Designing a minibinder for a HIT family protein from Pseudomonadota

Target sequence: MIIIDAQEPDYPGFCRVIWRDHVREMSDLTADEQQRLMALVFTVERALRSHFTPDKINLASFGNQVPHLHWHVIPRFTQDRHFPNPVWATASRDEGYRPRVTSEELRDLINSFME

Starting binder, the first reference: MSKIPEYAIKKLERGEMLTEEEGEMLLAVLSALRGEPEVSFYPKSKARELARKSPKELLRIIEEAEQ

Co-folded model of the target and the binder:
């Protein structure tokens, strides 16, 4: 699996977890593979929660544009640009709360939650 | 048993560039083909660099990784 720092300007800490083989749907994975993928997704979530203390985490698996299994892991704040809307919907405000983080800091943070 | 999605291969064969999001998917599949660690972290800029390569160069990279 790989973890991508999405580098979305409005959403520092927005990550994607991407399966390394071409698989379209969660149910195409074995039970063990499903558990391994979700364990990594939850590791990323815990790391983001610990560092950012967000109001919510959004987890989503779409795949309409790129039909290859991946999960979005998004720290959400009540004053972020789109709250309470999904980050792909109409913005709620011109400027949103976006705490600072570099990709290197994000990598080190997530790695500290890995076993 | 190809790890690369066929639609992406066909896109490159037609001379079409990948999107940055398709570059993320390709980066994931290449990491597996090259035997990289089970979990790797990348900034999106790394996927963007990959997606900027010409379709011919990407096909060559894929072929080399699949050997």
């Amino acid at each position: 699996m790989i973890i991508i720092d999405a580098q979305e300007p409005d959403y520092p800490g927005f990550c994607r977890v991407i399966w390394r083989d071409h698989v379209r749907e969660m149910s195409d994975l074995t039970a063990d593979e499903q558990q391994r993928l979700m364990a990594l997704v939850f590791t990323v979530e815990r790391a983001l929660r610990s560092h950012f203390t967000p109001d919510k985490i959004n987890l989503a698996s779409f795949g309409n544009q790129v039909p290859h299994l991946h999960w979005h892991v998004i720290p959400r704040f009540t004053q972020d640009r789109h709250f309470p809307n999904p980050v792909w919907a109409t913005a709620s405000r011109d400027e949103g709360y976006r705490p600072r983080v570099t990709s290197e800091e994000l990598r080190d943070l997530i790695n500290s939650f890995m076993e | 048993m190809s790890k690369i999605p066929e639609y992406a291969i066909k896109k490159l064969e037609r001379g079409e560039m990948l999107t940055e999001e398709e570059g993320e998917m390709l980066l994931a599949v290449l990491s597996a083909l090259r035997g990289e660690p089970e979990v790797s972290f990348y900034p999106k800029s790394k996927a963007r660099e990959l997606a900027r390569k010409s379709p011919k160069e990407l096909l060559r990279i894929i072929e080399e990784a699949e050997q």

Every structure and outcome here is a computed prediction of the interface, not a laboratory measurement.

1. With E24->D + E38->S + Y42->D + K44->R in the binder, predicted binding was greatly reduced. S38 lost the salt bridge to target R36, and D42 lost the aromatic packing on target I2, although both kept backbone hydrogen bonds to the target's first strand. R44 gave up a backbone pairing with target D5 and still placed a positive charge beside target R16. The mutant was set aside.

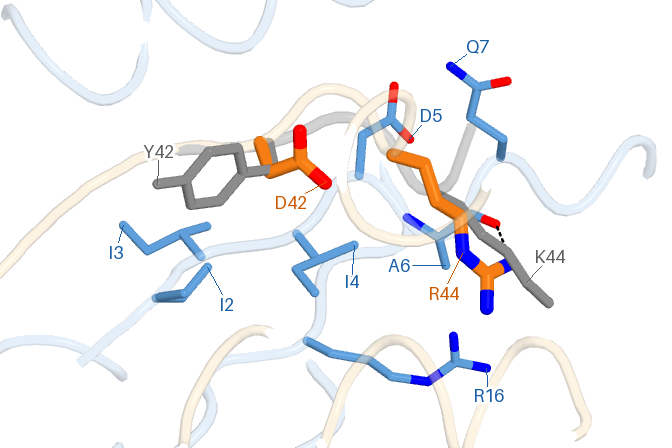
K44->R and Y42->D near target I2, D5 and R16, with old side chains gray, new ones orange and target residues blue. Here and below, any dashes link polar atoms that lie close in one sampled model; a bond that most other predictions lack is treated as absent in the text.

2. A28->V + V39->I + K44->I was predicted to impair binding severely. I44 removed the like charge beside target R16 and packed on target I4, but I39 lost contact with target I3. V28 reached target R20 as well as I2 and I18. The extra bulk at binder positions 28 and 39 may have disturbed a close fit. The reference stayed.

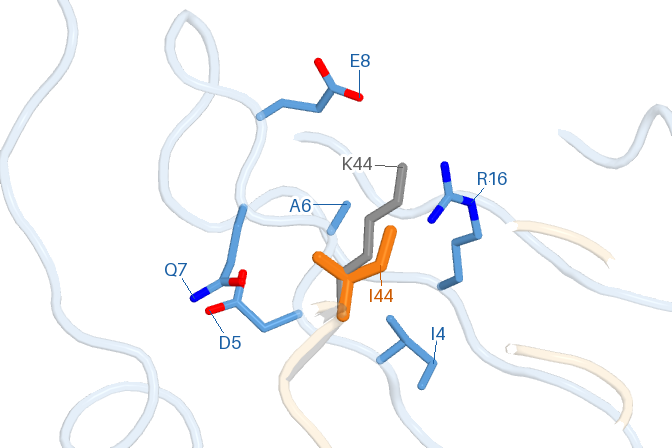
K44->I beside target I4, A6, Q7 and R16.

3. E24->I + Y42->L made predicted binding much weaker and was not kept. On the binder's second helix, I24 touched target I18 but could not form the glutamate's salt bridge to target R16, which binder E21 took up. L42 kept its backbone bonds and packed on target I2 and I4. Hydrophobic contact apparently did not make up for the original side chains.

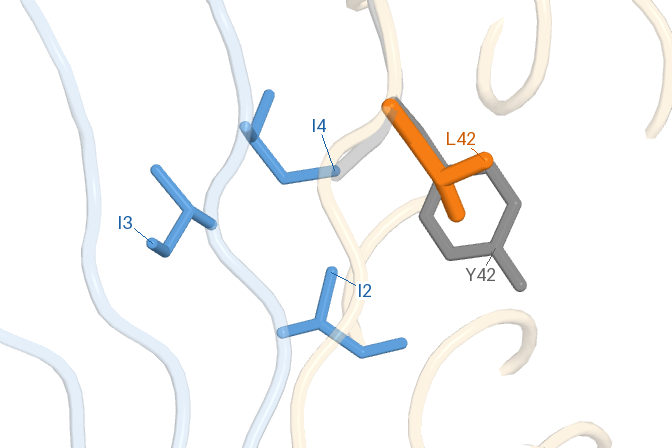
Y42->L against target I2, I3 and I4.

4. For A28->Y + E38->M, predicted binding was sharply reduced, and the binder could not be placed reliably on the target. In the reference, which was retained, the small A28 lay against target I2 and I18, where a tyrosine ring plausibly had no room. Methionine also removed the charge that had paired binder position 38 with target R36.

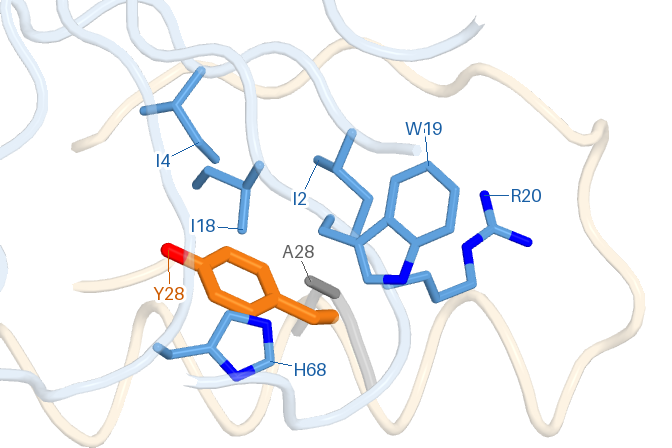
A28->Y near target I2, I18 and R20.

5. E22->A + L27->S was predicted to impair binding and was dropped. A22 packed on target V66, which the glutamate had only grazed, but the small, polar S27 lost the leucine's contact with target I2. Binder Y42 and K44 also lost their backbone bonds to target D5, suggesting that a change in the helix could loosen the strand pairing.

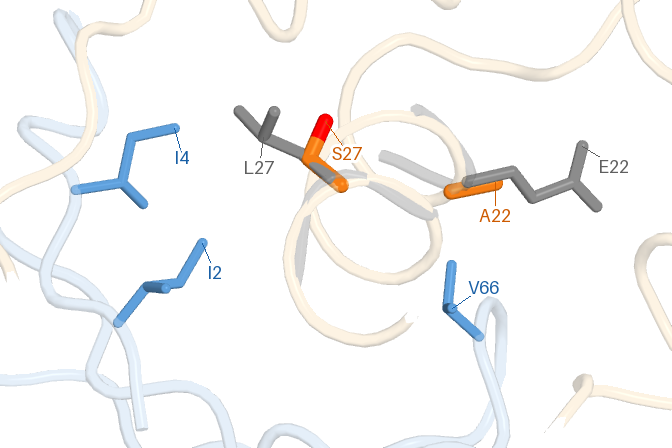
E22->A and L27->S with target I2, I4 and V66.

6. A28->F + V29->Q + S31->R + F41->W left predicted binding far weaker, with no dependable bound arrangement. An aromatic ring again occupied position 28, arginine replaced a serine that had hydrogen-bonded to target R20, and tryptophan enlarged an already well-packed side chain. Crowding or charge repulsion could have been responsible. None of the four was kept.

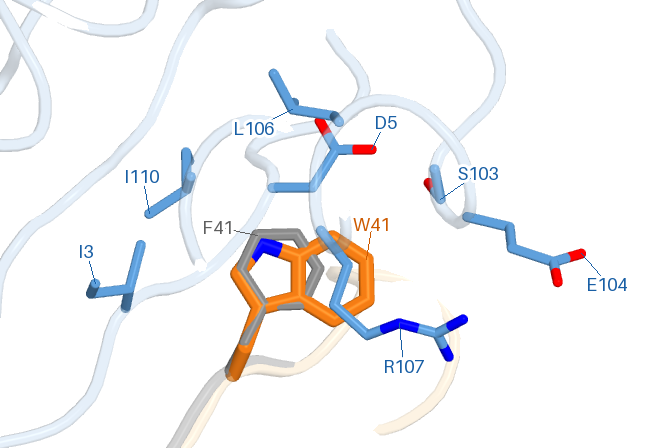
F41->W among target I3, L106, R107 and I110.

7. After Y7->F + E36->G + K44->F, predicted binding was essentially unchanged, so the reference stood. F44 added packing on target I4 and removed the like charge near target R16. However, F7 lost the contact with target P67, G36 lost a backbone hydrogen bond to target R20, and binder E38 lost its salt bridge. Gains and losses may have cancelled.

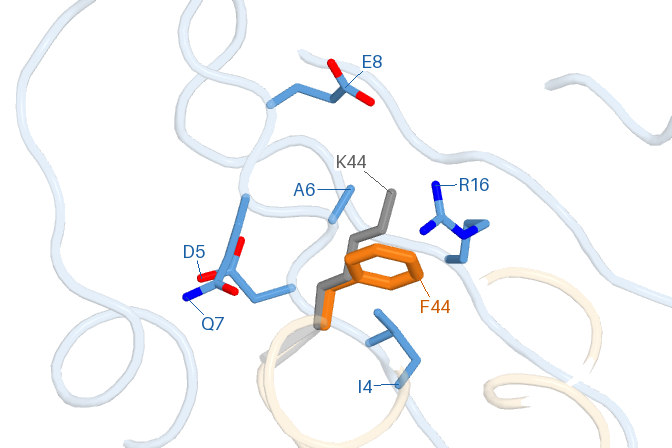
K44->F beside target I4, A6, Q7 and R16.

8. S31->V + F41->M + S45->T reduced predicted binding and was discarded. V31 packed on target I2 but had no hydroxyl to bond with target R20. M41 kept most of the phenylalanine's contacts but lost target S103, and a flexible chain may have filled this site less well than a flat ring. T45 preserved the backbone bond to target Q7.

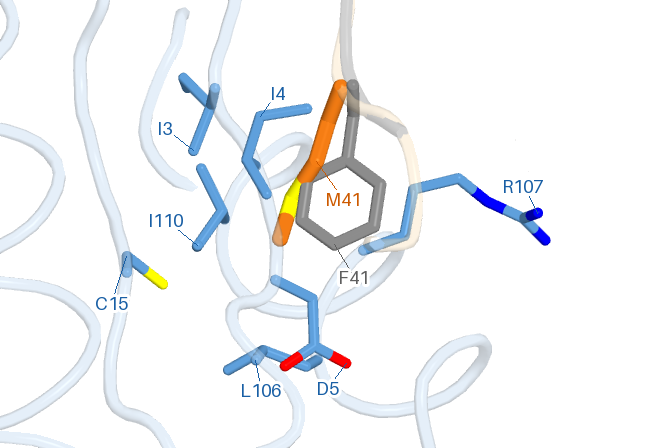
F41->M near target I3, L106, R107 and I110.

9. With E22->D + V29->F, predicted binding was weaker, and the reference was again retained. The shorter D22 lost a faint contact with target V66, while F29 only brushed target R20 despite its size. Binder K3 lost its salt bridge to target D21, and binder E36 its bond to target R20. These modest shifts offered no clear explanation.

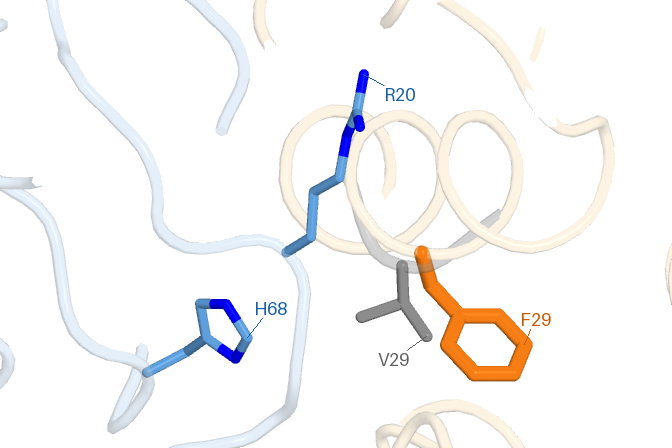
V29->F near target R20 and H68.

10. I4->V + K44->V improved predicted binding, and this mutant became the reference. Binder position 4 made no lasting target contact before or after. V44, just beyond the binder's strand, packed on target I4, A6 and Q7 and kept the backbone pairing with target D5, without a positive charge beside target R16. That was a plausible benefit, though I44 had made the same contacts in mutant 2, where the accompanying mutations may have masked it.

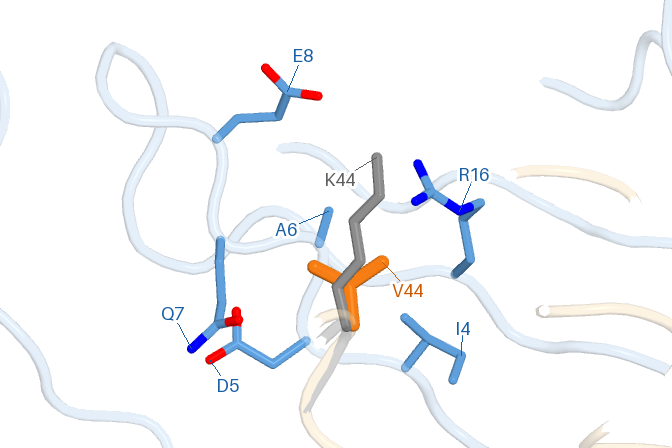
K44->V beside target I4, A6, Q7 and R16.

11. M1->Q + E21->Q + V29->I + S40->T was predicted to improve binding and was carried forward whole. I29 packed on target H68, which valine had scarcely reached. Q21 exchanged packing on target V66 for a hydrogen bond to target Q65. T40 kept the backbone bonds to target M1 and I3, and its branched side chain generally suits strands. Q1 stayed clear of the target. No single mutation could be credited.

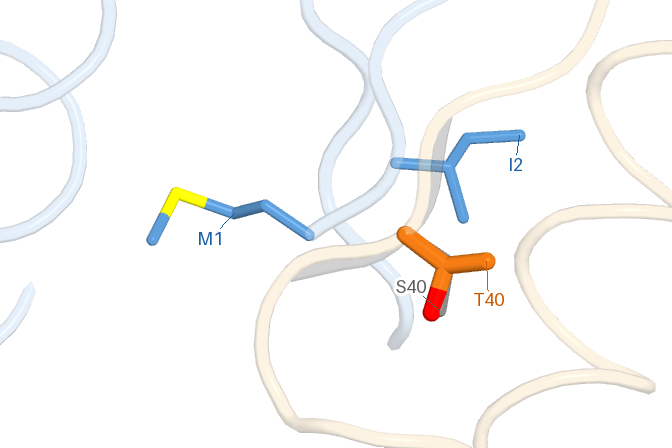
S40->T alongside target M1 and I2.

12. E20->D + A32->G + R34->W gave stronger predicted binding and became the new reference. Binder positions 20 and 34 had no persistent target contact in either form, and G32 touched target R20 less than alanine had. Binder S31 and E38 gained hydrogen bonds to that arginine as E36 lost one, and binder K3 regained its salt bridge to target D21. Removing a methyl group may have let target R20 settle, but the direct contacts did not explain the gain.

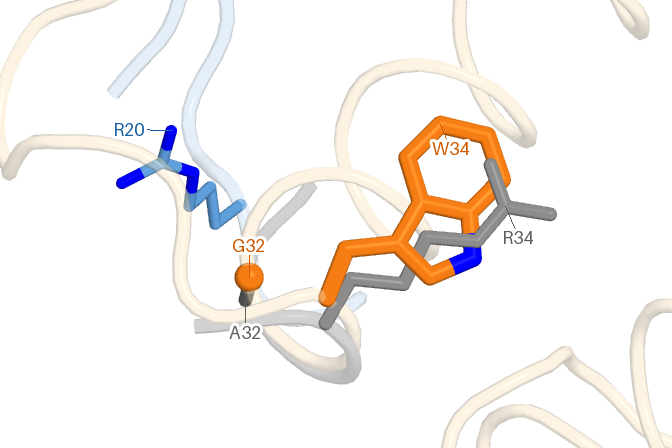
A32->G and R34->W with target R20.

13. For Q21->N + F41->L + V44->E, predicted binding was reduced, and the mutant was not adopted. The shorter N21 only skimmed target V66, on which Q21 had by then packed. L41 retained only target I3 and R107, losing D5, S103, L106 and I110. E44 formed a salt bridge with target R16 but left target I4. The new charge pair apparently did not repay the lost packing.

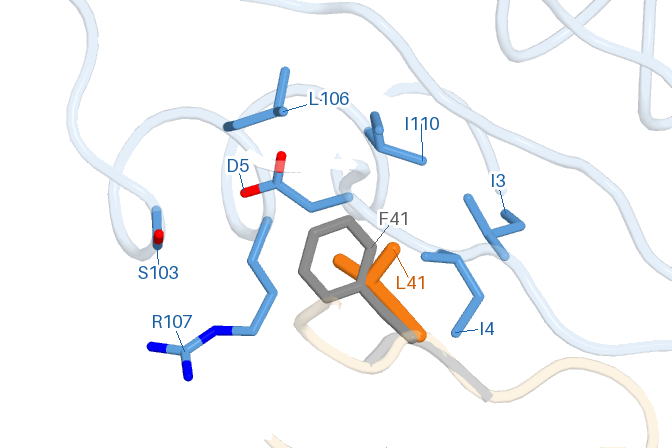
F41->L near target I3, L106, R107 and I110.

14. E24->D + Y42->F + P43->A + S45->D was predicted to impair binding strongly, so the reference held. D24 still paired with target R16, F42 kept the tyrosine's contacts, and A43 remained marginal. Only D45 clearly lost a contact, the backbone bond to target Q7. So small a change did not account for the size of the effect, though the loss of proline's rigidity may have contributed.

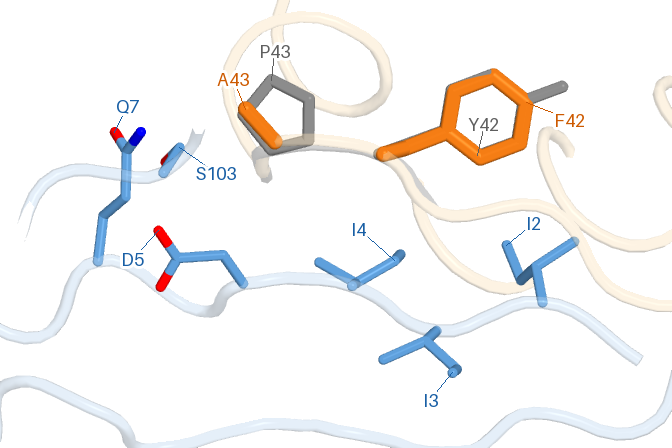
Y42->F and P43->A near target I2, D5 and Q7.

15. With P5->R + L27->A, predicted binding was far weaker, and neither mutation was kept. R5 lost the proline's packing on target H22, and nearby binder K3 lost its salt bridge to target D21. L27 had only lightly touched target I2 and I4 in this reference, and A27 grazed I2 alone. Proline and leucine may also have supported the binder's own shape.

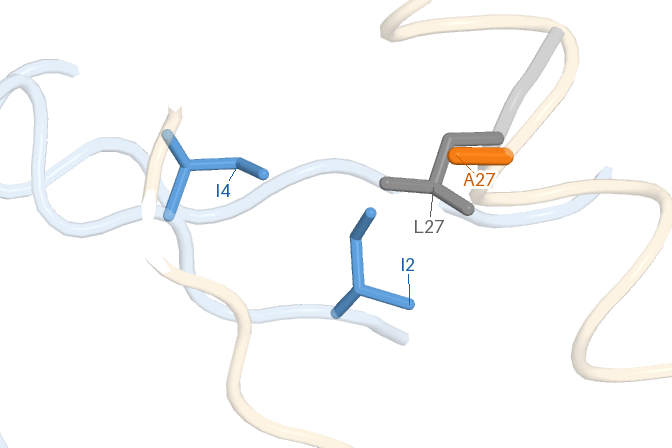
L27->A near target I2 and I4.

16. E36->D + T40->A + Y42->N reduced predicted binding and left the reference in place. D36, like the glutamate, hardly touched target R20. A40 lost a hydrogen bond that T40 had made to that arginine, and N42 lost the packing on target I2. Both kept their backbone pairing, suggesting that this strand also depended on its side chains.

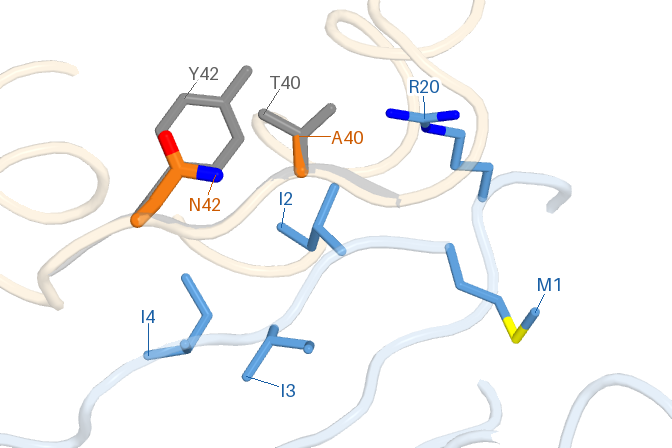
T40->A and Y42->N near target M1, I2, I3 and R20.

The best design was mutant 12, which combined the mutations of mutants 10, 11 and 12. Its modelled interface was confident, and its predicted binding was much stronger than that of the starting binder.

Final sequence: QSKVPEYAIKKLERGEMLTDQEGEMLLAILSGLWGEPEVTFYPVSKARELARKSPKELLRIIEEAEQ

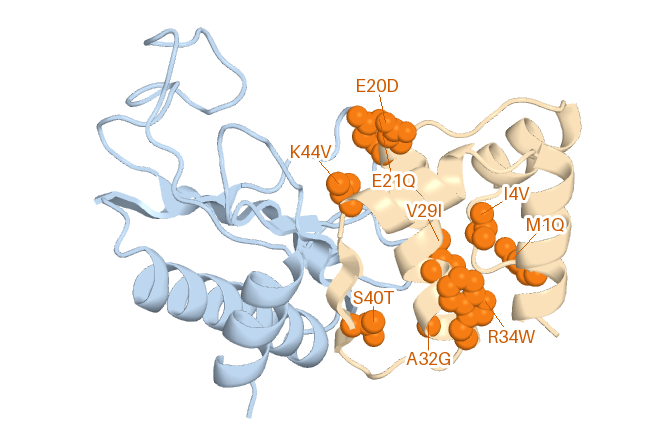
The final complex, with the target pale blue, the binder pale orange and side chains that differ from the start as orange spheres.

For this target, the predictions favored backbone pairing of binder positions 38, 40, 42 and 44 with target M1, I3 and D5. Along that stretch they favored V39 against target I3, L40 and M114, the F41 ring between the target's strand and its helix at S103 to I110, Y42 on target I2, and an uncharged valine at 44 on target I4, A6 and Q7.

On the binder's second helix, they favored a small A28 against target I2 and I18, E24 paired with target R16, and M25 and I29 packing on the target loop at V66 and H68. Hydroxyls at binder positions 31 and 40 suited target R20, and binder P5 rested on target H22.

The changes to avoid, by these predictions, were larger side chains at binder position 28, smaller ones at 27, a charge at 44, and replacement of E24, F41 or Y42. Every mutant carried several mutations, so these preferences remained inferences from combinations.